Nanobody designs against an ABM domain-containing protein

Target, an ABM domain-containing protein: MFVICNRIPVAKGHEAEFERLFLERDDSQSQHPLKSFPGFIRNDILRPTREEPYVVLTYWDSKEDFEAWTNSESFREAHRGRGRSEIFAGHPNLEIHEVIKSVVRA

Starting nanobody, numbered sequentially along its chain: DVQLVESGGGLVQPGGSLRLSCAASESLFYLFPWAWYRQGPGEQRELVAVISVLDTIKYADSVKGRFTISRDNAKNMVYLLMSNLRPEDTAVYYCNRPNDGPWGQGTQVTVSS

Folding the sequences together gives this model.
């Protein structure tokens, strides 16, 4: 299992706009797309509590499954119109890690 | 819409080298795979190389070992380093996301016989 960590520095004063663009649109598409994409496990969107960036975590069975998602029409459509530079304070950074241990409550 | 500007083409002798650049006007550049295509005279556009969002690279068989694709996410740039050029590499070269449009004007590469 792999996690993709997308670290997004949002400009001060643009937090509400970022959340509107990235959160509310996903909820309106309950039939889609990420939920049914091969190898998708989980998506978490993390709001900073201090000075850190927003973080989008996406969990996948494999790196190849994630790469297939980023190469899909569904991915391009999901990110259409979200690239306005005014909401970003710097360059987002994308990291990938293999999950080597998980503990969940019962 | 993404704006795509290819550059770095020119006239070279067989065995020569060129480095192509592509500037993309996409602030989410880092989230996408990027590719180079080429179209020779009277030919259909063909895939030359692709670099994934995680830097996994694939090449067309005709260019393996001679061409190198790379990306710079901080500058929203994708590159193609072409070595040991042959007359058959003569084409207009285009960049884009795989299986996407629209296209830029491309950059002409001409390898003299």
């Amino acid at each position: 299992m792999f996690v993709i960590c997308n670290r997004i520095p949002v400009a001060k004063g643009h937090e509400a706009e970022f959340e509107r663009l990235f959160l509310e649109r996903d909820d309106s598409q309950s039939q889609h797309p990420l939920k049914s994409f091969p190898g998708f496990i989980r998506n978490d969107i993390l709001r900073p509590t201090r000075e850190e960036p927003y973080v989008v975590l996406t969990y996948w069975d494999s790196k190849e499954d994630f790469e297939a998602w980023t190469n899909s029409e569904s991915f391009r459509e999901a990110h259409r119109g979200r690239g306005r530079s005014e909401i970003f304070a710097g360059h987002p950074n994308l990291e990938i890690h293999e999950v080597i241990k998980s503990v969940v409550r019962a | 819409d993404v704006q795509l500007v290819e550059s770095g083409g020119g006239l070279v002798q067989p065995g020569g080298s060129l480095r192509l650049s592509c500037a993309a006007s996409e602030s989410l550049f880092y989230l996408f795979p990027w590719a180079w295509y080429r179209q020779g005279p009277g030919e259909q556009r063909e895939l030359v190389a692709v670099i994934s969002v995680l830097d996994t690279i694939k090449y067309a068989d005709s260019v393996k070992g001679r061409f190198t694709i790379s990306r710079d996410n901080a500058k929203n740039m994708v590159y193609l380093l072409m070595s040991n050029l042959r007359p058959e590499d003569t084409a207009v070269y285009y960049c884009n996301r795989p299986n996407d449009g629209p296209w830029g004007q491309g950059t002409q590469v001409t390898v003299s016989s």

All structures and outcomes here were predicted computationally, and none was checked by experiment.

Design 1 made the replacements Val53→Ile and Leu54→Tyr in the binder's CDR2. Val53 had rested against target Phe66 and Thr70, and Leu54 against target Lys63, Phe66, Glu67 and Ile96. On assessment, the binder was predicted to fall far short of the parent sequence, which was kept. Ile53 met target Phe66 and Leu94, while Tyr54 touched Phe66 and Ile96 and hydrogen-bonded to Glu67. Binder Ser52 and Thr56 lost their own bonds to that glutamate, suggesting that the added bulk displaced the loop.

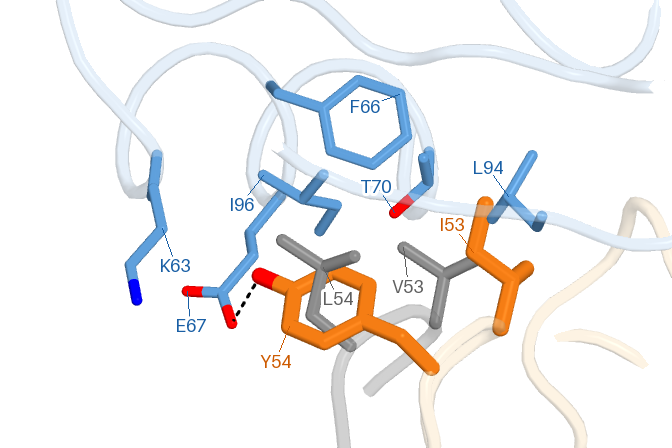
Leu54→Tyr and Val53→Ile, with old side chains gray, new ones orange, and target residues including Phe66, Glu67 and Ile96 blue. In every panel, a dashed line is a polar contact in that particular model; the description keeps to bonds found in a majority of the models.

Design 2 combined Phe32→Tyr in CDR1, Ile57→Thr in CDR2 and Asp100→Glu in CDR3. Phe32 had touched target Phe75 and Arg76, Asp100 had touched Arg76, and Ile57 had no lasting partner. The replacements rendered the binder less potent in the prediction and were dropped. Glu100 formed a salt bridge with target Arg76, but Tyr32 retained only Phe75, and Thr57 stayed unengaged. Losing the ring's contact with the arginine may have outweighed the charge pair.

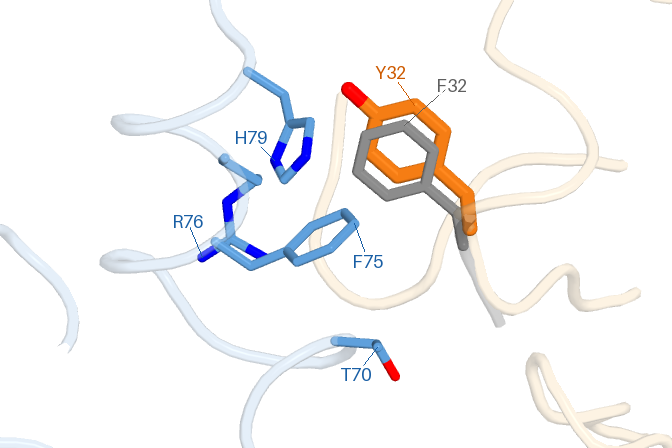
Phe32→Tyr beside target Thr70, Phe75, Arg76 and His79.

Design 3 introduced Leu28→Phe and Pro33→Ser in CDR1, along with Val53→Asn. Leu28 had lain against target His79, Arg82, Gly83 and Phe88, Pro33 against Thr70 and Asn71, and Val53 against Phe66 and Thr70. The computed outcome was a more stable complex, and this became the parent sequence. Phe28 exchanged target Phe88 for Phe22, and Ser33 hydrogen-bonded to target Asn71. Asn53 touched target Phe66 and Leu94 and bonded to Thr70, a polar interaction that valine's side chain cannot offer. Any of the three could have contributed.

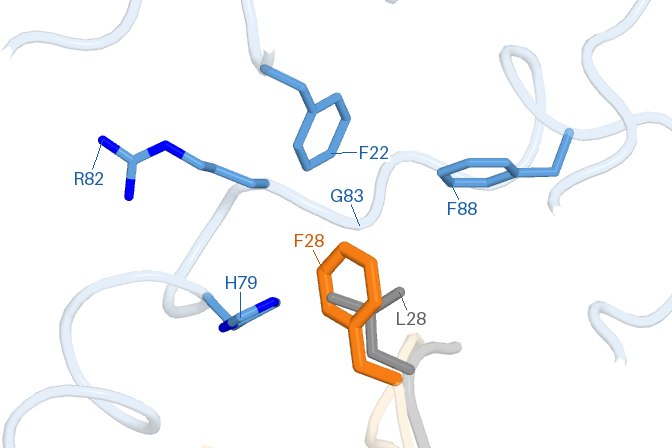
Leu28→Phe among target Phe22, His79, Arg82, Gly83 and Phe88.

Design 4 carried Thr56→Arg in CDR2 and Asp100→Gly. In the parent sequence, Thr56 hydrogen-bonded to target Glu67, and Asp100 made a salt bridge with target Arg76. The prediction marked this as probably a much worse binder, and it was set aside. Arg56 formed salt bridges with target Glu64 and Glu67, while Gly100 had no stable contact. The new charge pairs apparently could not make up for what was removed, and glycine may also have loosened CDR3.

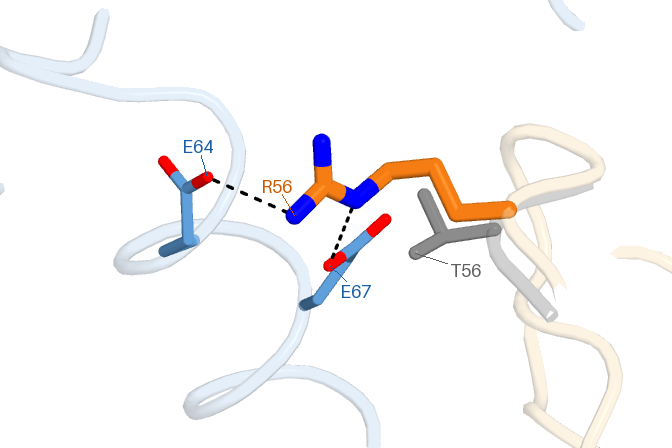
Thr56→Arg with target Glu64 and Glu67.

Design 5 brought together Phe28→Tyr, Tyr30→Phe and Asp100→Tyr. Phe28 had contacted target Phe22, His79, Arg82 and Gly83, and Asp100 had paired with Arg76. Tyr30, in CDR1, had hydrogen-bonded to target Asn6 and leaned on Pro92 and Leu94. In terms of predicted binding, this was a long step backward from the parent sequence, which stayed. The binder could not be placed reliably, so contacts offered no explanation. Chemically, it had given up a hydroxyl at position 30 and a negative charge at 100, either of which might have mattered.

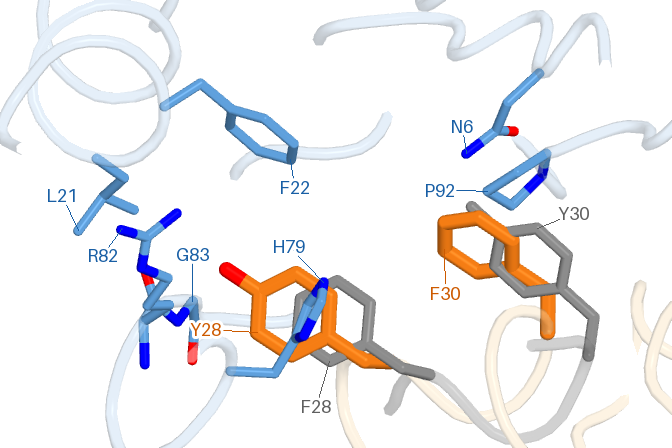
Phe28→Tyr and Tyr30→Phe, with target Asn6, Phe22, His79 and Pro92.

Design 6 paired Tyr30→Lys with Asn99→Asp in CDR3. Tyr30 had engaged target Asn6, Pro92 and Leu94, and the backbone of Asn99 had bonded to target Arg76. After these replacements, the binder showed a large loss in predicted affinity, and neither was retained. Lys30 bonded to target Asn93 and kept Leu94 but left Asn6 and Pro92, while Asp99 only grazed Arg76. A flexible, charged chain was probably a poor substitute for the tyrosine ring.

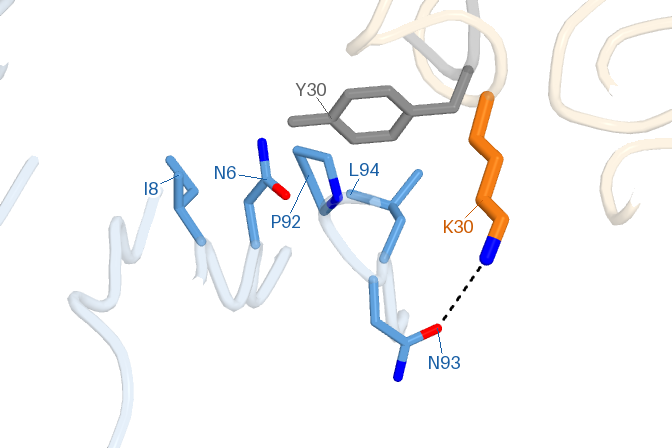
Tyr30→Lys near target Asn6, Pro92, Asn93 and Leu94.

Design 7 changed CDR1 through Phe28→Tyr, Phe32→His and Ser33→Met. Phe28 had touched target Phe22, His79, Arg82 and Gly83, Phe32 had covered Phe75 and Arg76, and Ser33 had bonded to Asn71. When assessed, the modelled binder underperformed the parent sequence and was discarded. Tyr28 kept only target His79 and His32 only Phe75, while Met33 touched Glu67 and Asn71 without a hydrogen bond. Thinner aromatic packing was a plausible cause.

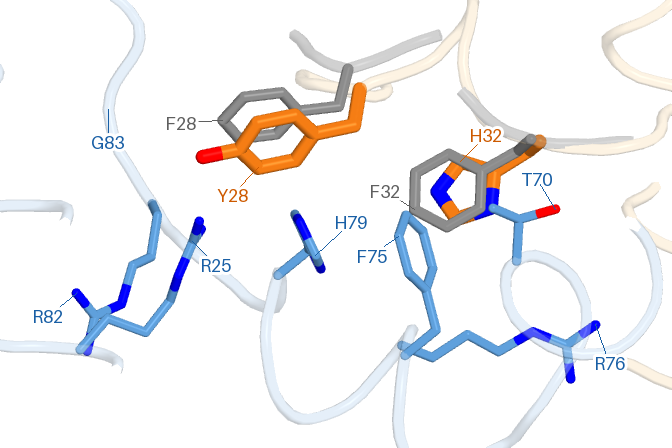
Phe28→Tyr and Phe32→His, with target Phe75, Arg76, His79 and Arg82.

Design 8 contained Tyr30→Gly, Asn53→Ala and Leu54→Arg. Tyr30 and Asn53 had bonded to target Asn6 and Thr70 respectively, and Leu54 had sat among target Ile4, Lys63, Phe66, Glu67 and Ile96. The replacements rendered the binder far less potent by prediction, so the parent sequence stood. No dependable binding geometry emerged. Removing hydrogen-bonding side chains while putting a charge into a partly hydrophobic site may have left too little to anchor the binder.

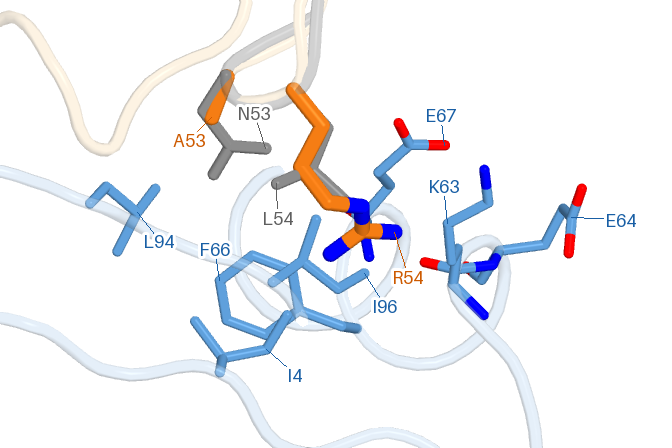
Leu54→Arg and Asn53→Ala, laid onto the parent's pose near target Ile4, Phe66, Glu67 and Ile96.

Design 9 restored starting residues with Phe28→Leu and Asn53→Val. Phe28 had met target Phe22, His79, Arg82 and Gly83, and Asn53 had met Phe66, Thr70 and Leu94. The predicted outcome was a less stable complex, and the reversions were not kept. Leu28 traded target Phe22 for Phe88. Val53 still touched target Phe66 and Thr70 but lost Leu94 and the hydrogen bond, a possible cause that this design could not separate from the change at position 28.

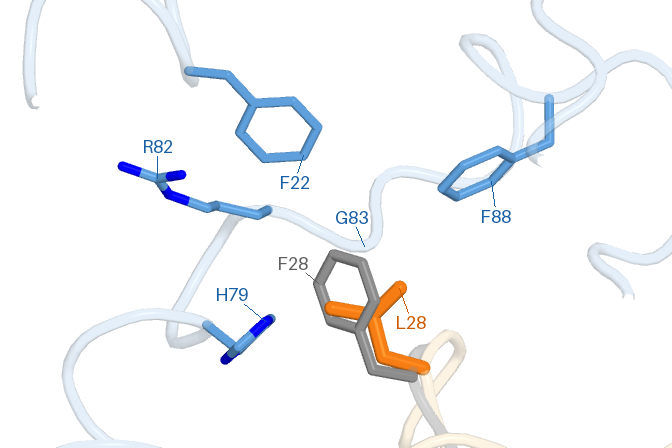
Phe28→Leu among target Phe22, His79, Arg82, Gly83 and Phe88.

Design 10 combined Leu31→Ala in CDR1 with Ser52→Thr and Leu54→Phe in CDR2. Leu31 had touched target Phe75 and Leu94, Ser52 had bonded to Glu67, and Leu54 had occupied the site around target Phe66 and Ile96. The computation flagged a probably far weaker binder, which went no further. Its position on the target was too uncertain to assign contacts. Alanine may have left a gap, while the larger CDR2 residues may have crowded their sites.

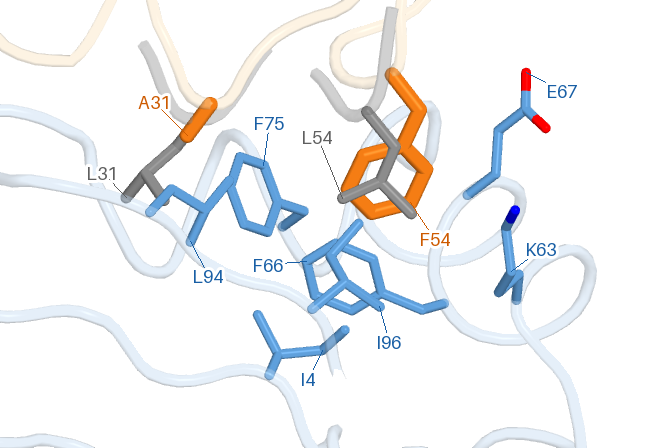
Leu54→Phe and Leu31→Ala, with target Phe66, Phe75, Leu94 and Ile96.

Design 11 made the replacements Phe32→Tyr, Ser33→Pro and Asp55→Asn. Phe32 had rested on target Phe75 and Arg76, Ser33 had bonded to Asn71, and Asp55 in CDR2 had no regular contact. In terms of expected binding, this was neither a gain nor a loss, and the parent sequence remained. Tyr32 kept target Phe75 and, this time, Arg76. Pro33 touched target Asn71, Asn55 stayed free, and the backbone of binder Ala74 gained a bond to target His91. Tyrosine thus seemed tolerable at position 32 when packing was preserved.

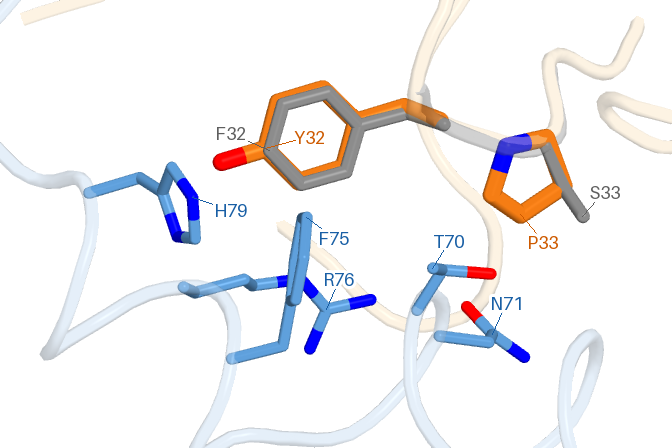
Phe32→Tyr and Ser33→Pro beside target Asn71, Phe75 and Arg76.

Design 12 altered CDR1 with Ser27→Thr, Tyr30→Asp and Leu31→Lys. Ser27 had touched target Gly83, Tyr30 had engaged Asn6, Pro92 and Leu94, and Leu31 had spanned Phe75 and Leu94. After the replacements, computed affinity fell sharply, and the design was dropped. Thr27 retained target Gly83, but Asp30 merely brushed His91, and Lys31 kept only Phe75. The charged side chains probably suited this largely nonpolar surface poorly.

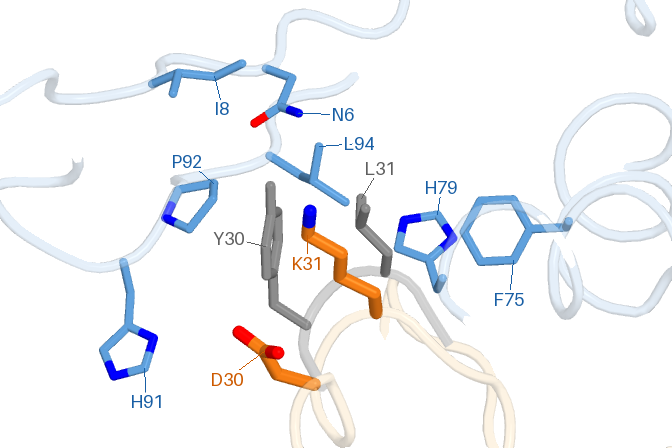
Leu31→Lys and Tyr30→Asp, with target Asn6, Phe75, His91 and Leu94.

Design 13 paired Thr56→Lys with Arg97→Gln in CDR3. Thr56 had bonded to target Glu67, and Arg97 had lain against target Arg76. On assessment, the binder was predicted to underperform the parent sequence, which was retained. Lys56 hardly reached target Glu64 and Glu67, Gln97 kept Arg76, and binder Asp100 gained a salt bridge with target Arg80. As in design 4, a long basic side chain may have been a poor exchange for threonine's compact hydrogen bond.

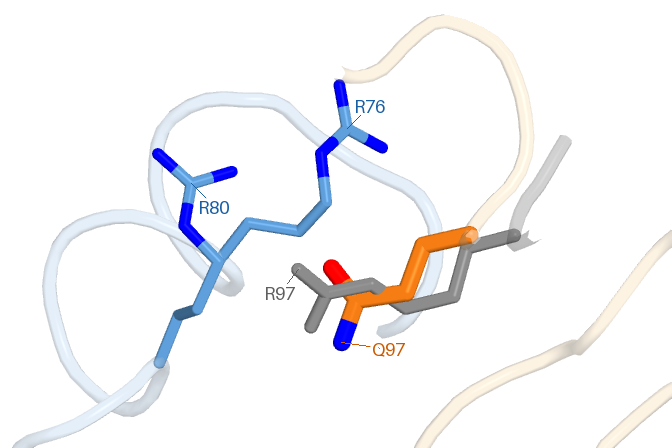
Arg97→Gln with target Arg76 and Arg80.

Design 14 carried Ser27→Thr, Tyr30→Asp and Leu31→Tyr. The old target partners were again Gly83 for Ser27, Asn6, Pro92 and Leu94 for Tyr30, and Phe75 and Leu94 for Leu31. The replacements rendered the modelled binder less potent and were not adopted. Thr27 bonded to the target backbone at Gly83, and Asp30 to target His91 and the Leu94 backbone. Tyr31 took over the bond to target Asn6 and touched Phe66, Phe75 and Leu94. That partial stand-in for binder Tyr30 may explain why the loss was smaller than in design 12, which differed only at position 31.

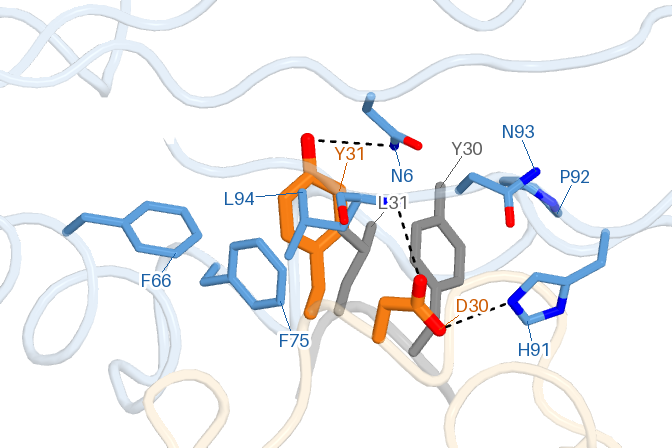
Leu31→Tyr and Tyr30→Asp near target Asn6, Phe66, His91 and Leu94.

Design 15 made the reversions Phe28→Leu and Ser33→Pro. Phe28 had contacted target Phe22, His79, Arg82 and Gly83, and Ser33 had bonded to Asn71. The computed outcome was a complex of about the same stability, leaving the parent sequence in place. Leu28 again swapped target Phe22 for Phe88, and Pro33 rested on Asn71. This binder differed from the start only by Asn53, which pointed to that residue as the main source of the gain in design 3.

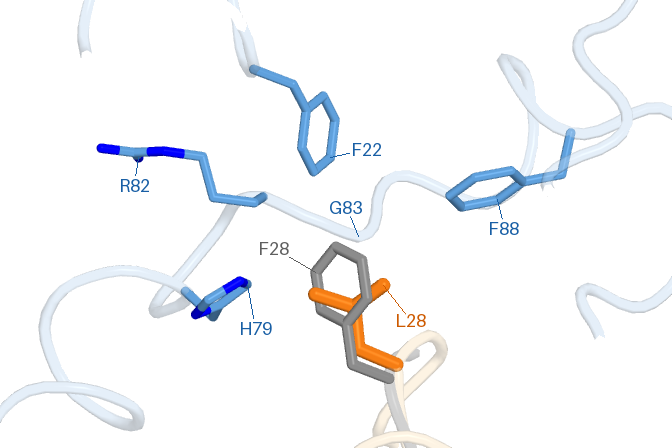
Phe28→Leu beside target Phe22, His79 and Phe88.

Design 16 combined Ser33→His and Arg97→Tyr. Ser33 had bonded to target Asn71, and Arg97 had touched target Arg76. The prediction marked this as probably a better binder, and it became the parent sequence. His33 lay against target Glu67, Thr70 and Asn71, bonding to Thr70 and the Glu67 backbone. Tyr97 met target Arg76 and Arg80, while binder Glu26 gained contact with Arg80 and a bond to the Gly81 backbone. Histidine probably filled its site more fully, and tyrosine may have relieved repulsion between arginines, but neither was tested alone.

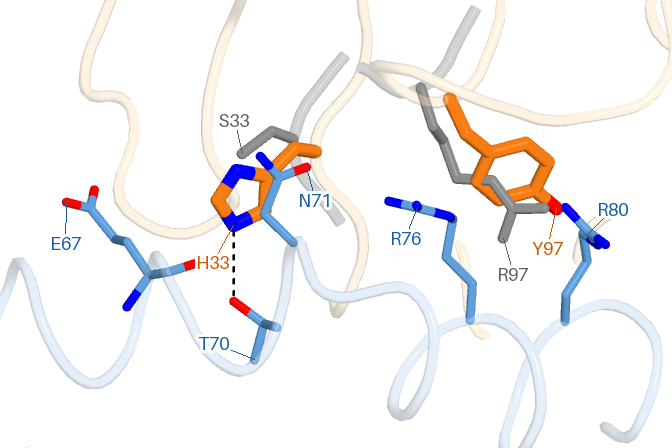
Ser33→His and Arg97→Tyr, with target Glu67, Thr70, Asn71, Arg76 and Arg80.

Design 17 introduced Ser27→His, Phe32→Met and Leu54→Lys. Ser27 had touched target Gly83, Phe32 had covered Phe75, Arg76, His79 and Arg80, and Leu54 had met Phe66, Glu67 and Ile96. In terms of predicted binding, this was a large step backward, and the parent sequence was kept. His27 bonded to the target backbone at Gly83 and reached Arg84, but Met32 lost His79 and Arg80, and Lys54 retained only Ile96. Reduced packing at positions 32 and 54 probably outweighed the new contacts.

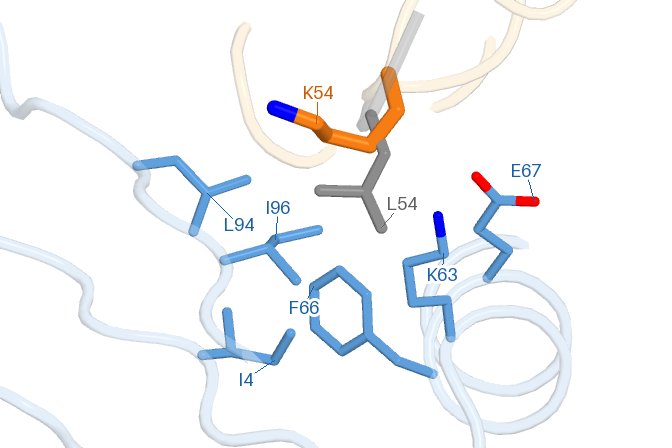
Leu54→Lys near target Lys63, Phe66, Glu67 and Ile96.

Design 16 was the best overall, with a confidently modelled interface and far better predicted binding than the start. It carried Leu28→Phe, Pro33→His, Val53→Asn and Arg97→Tyr.

Final sequence: DVQLVESGGGLVQPGGSLRLSCAASESFFYLFHWAWYRQGPGEQRELVAVISNLDTIKYADSVKGRFTISRDNAKNMVYLLMSNLRPEDTAVYYCNYPNDGPWGQGTQVTVSS

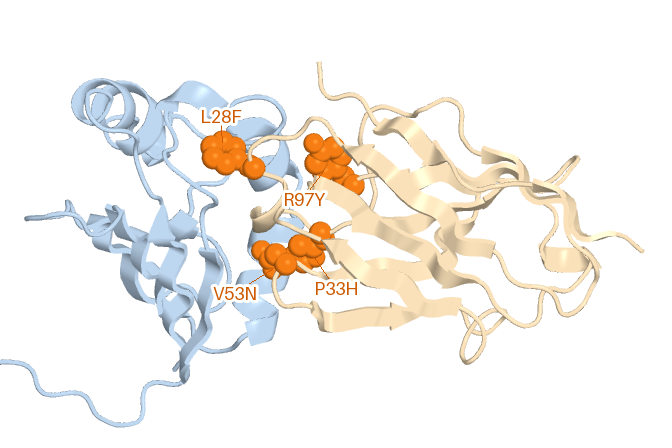
The whole final complex, with the target pale blue, the binder pale orange and side chains that differ from the start as orange spheres.

In the binder's CDR1, the predictions favored Tyr30, with its ring against target Pro92 and Leu94 and a hydrogen bond to Asn6. They also favored a nonpolar Leu31 and a phenylalanine-like ring at 32, both against target Phe75. Position 28 accepted leucine or phenylalanine.

In CDR2 they favored Asn53 bonding to target Thr70, the best-isolated gain, with a medium-sized aliphatic Leu54 against target Phe66 and Ile96 and small hydroxyl side chains at 52 and 56 for target Glu67. Binder His33 and Tyr97 were favored as a pair, the first against the target helix at Thr70 and the second against Arg76 and Arg80, where binder Asp100 supplied a complementary charge.

The predictions disfavored designs that replaced Tyr30, Leu31 or Asp100, put an aromatic or basic residue at 54, or placed a long basic side chain at 56, although each of these came with other replacements. New salt bridges and hydrogen bonds were generally not enough where established contacts were lost.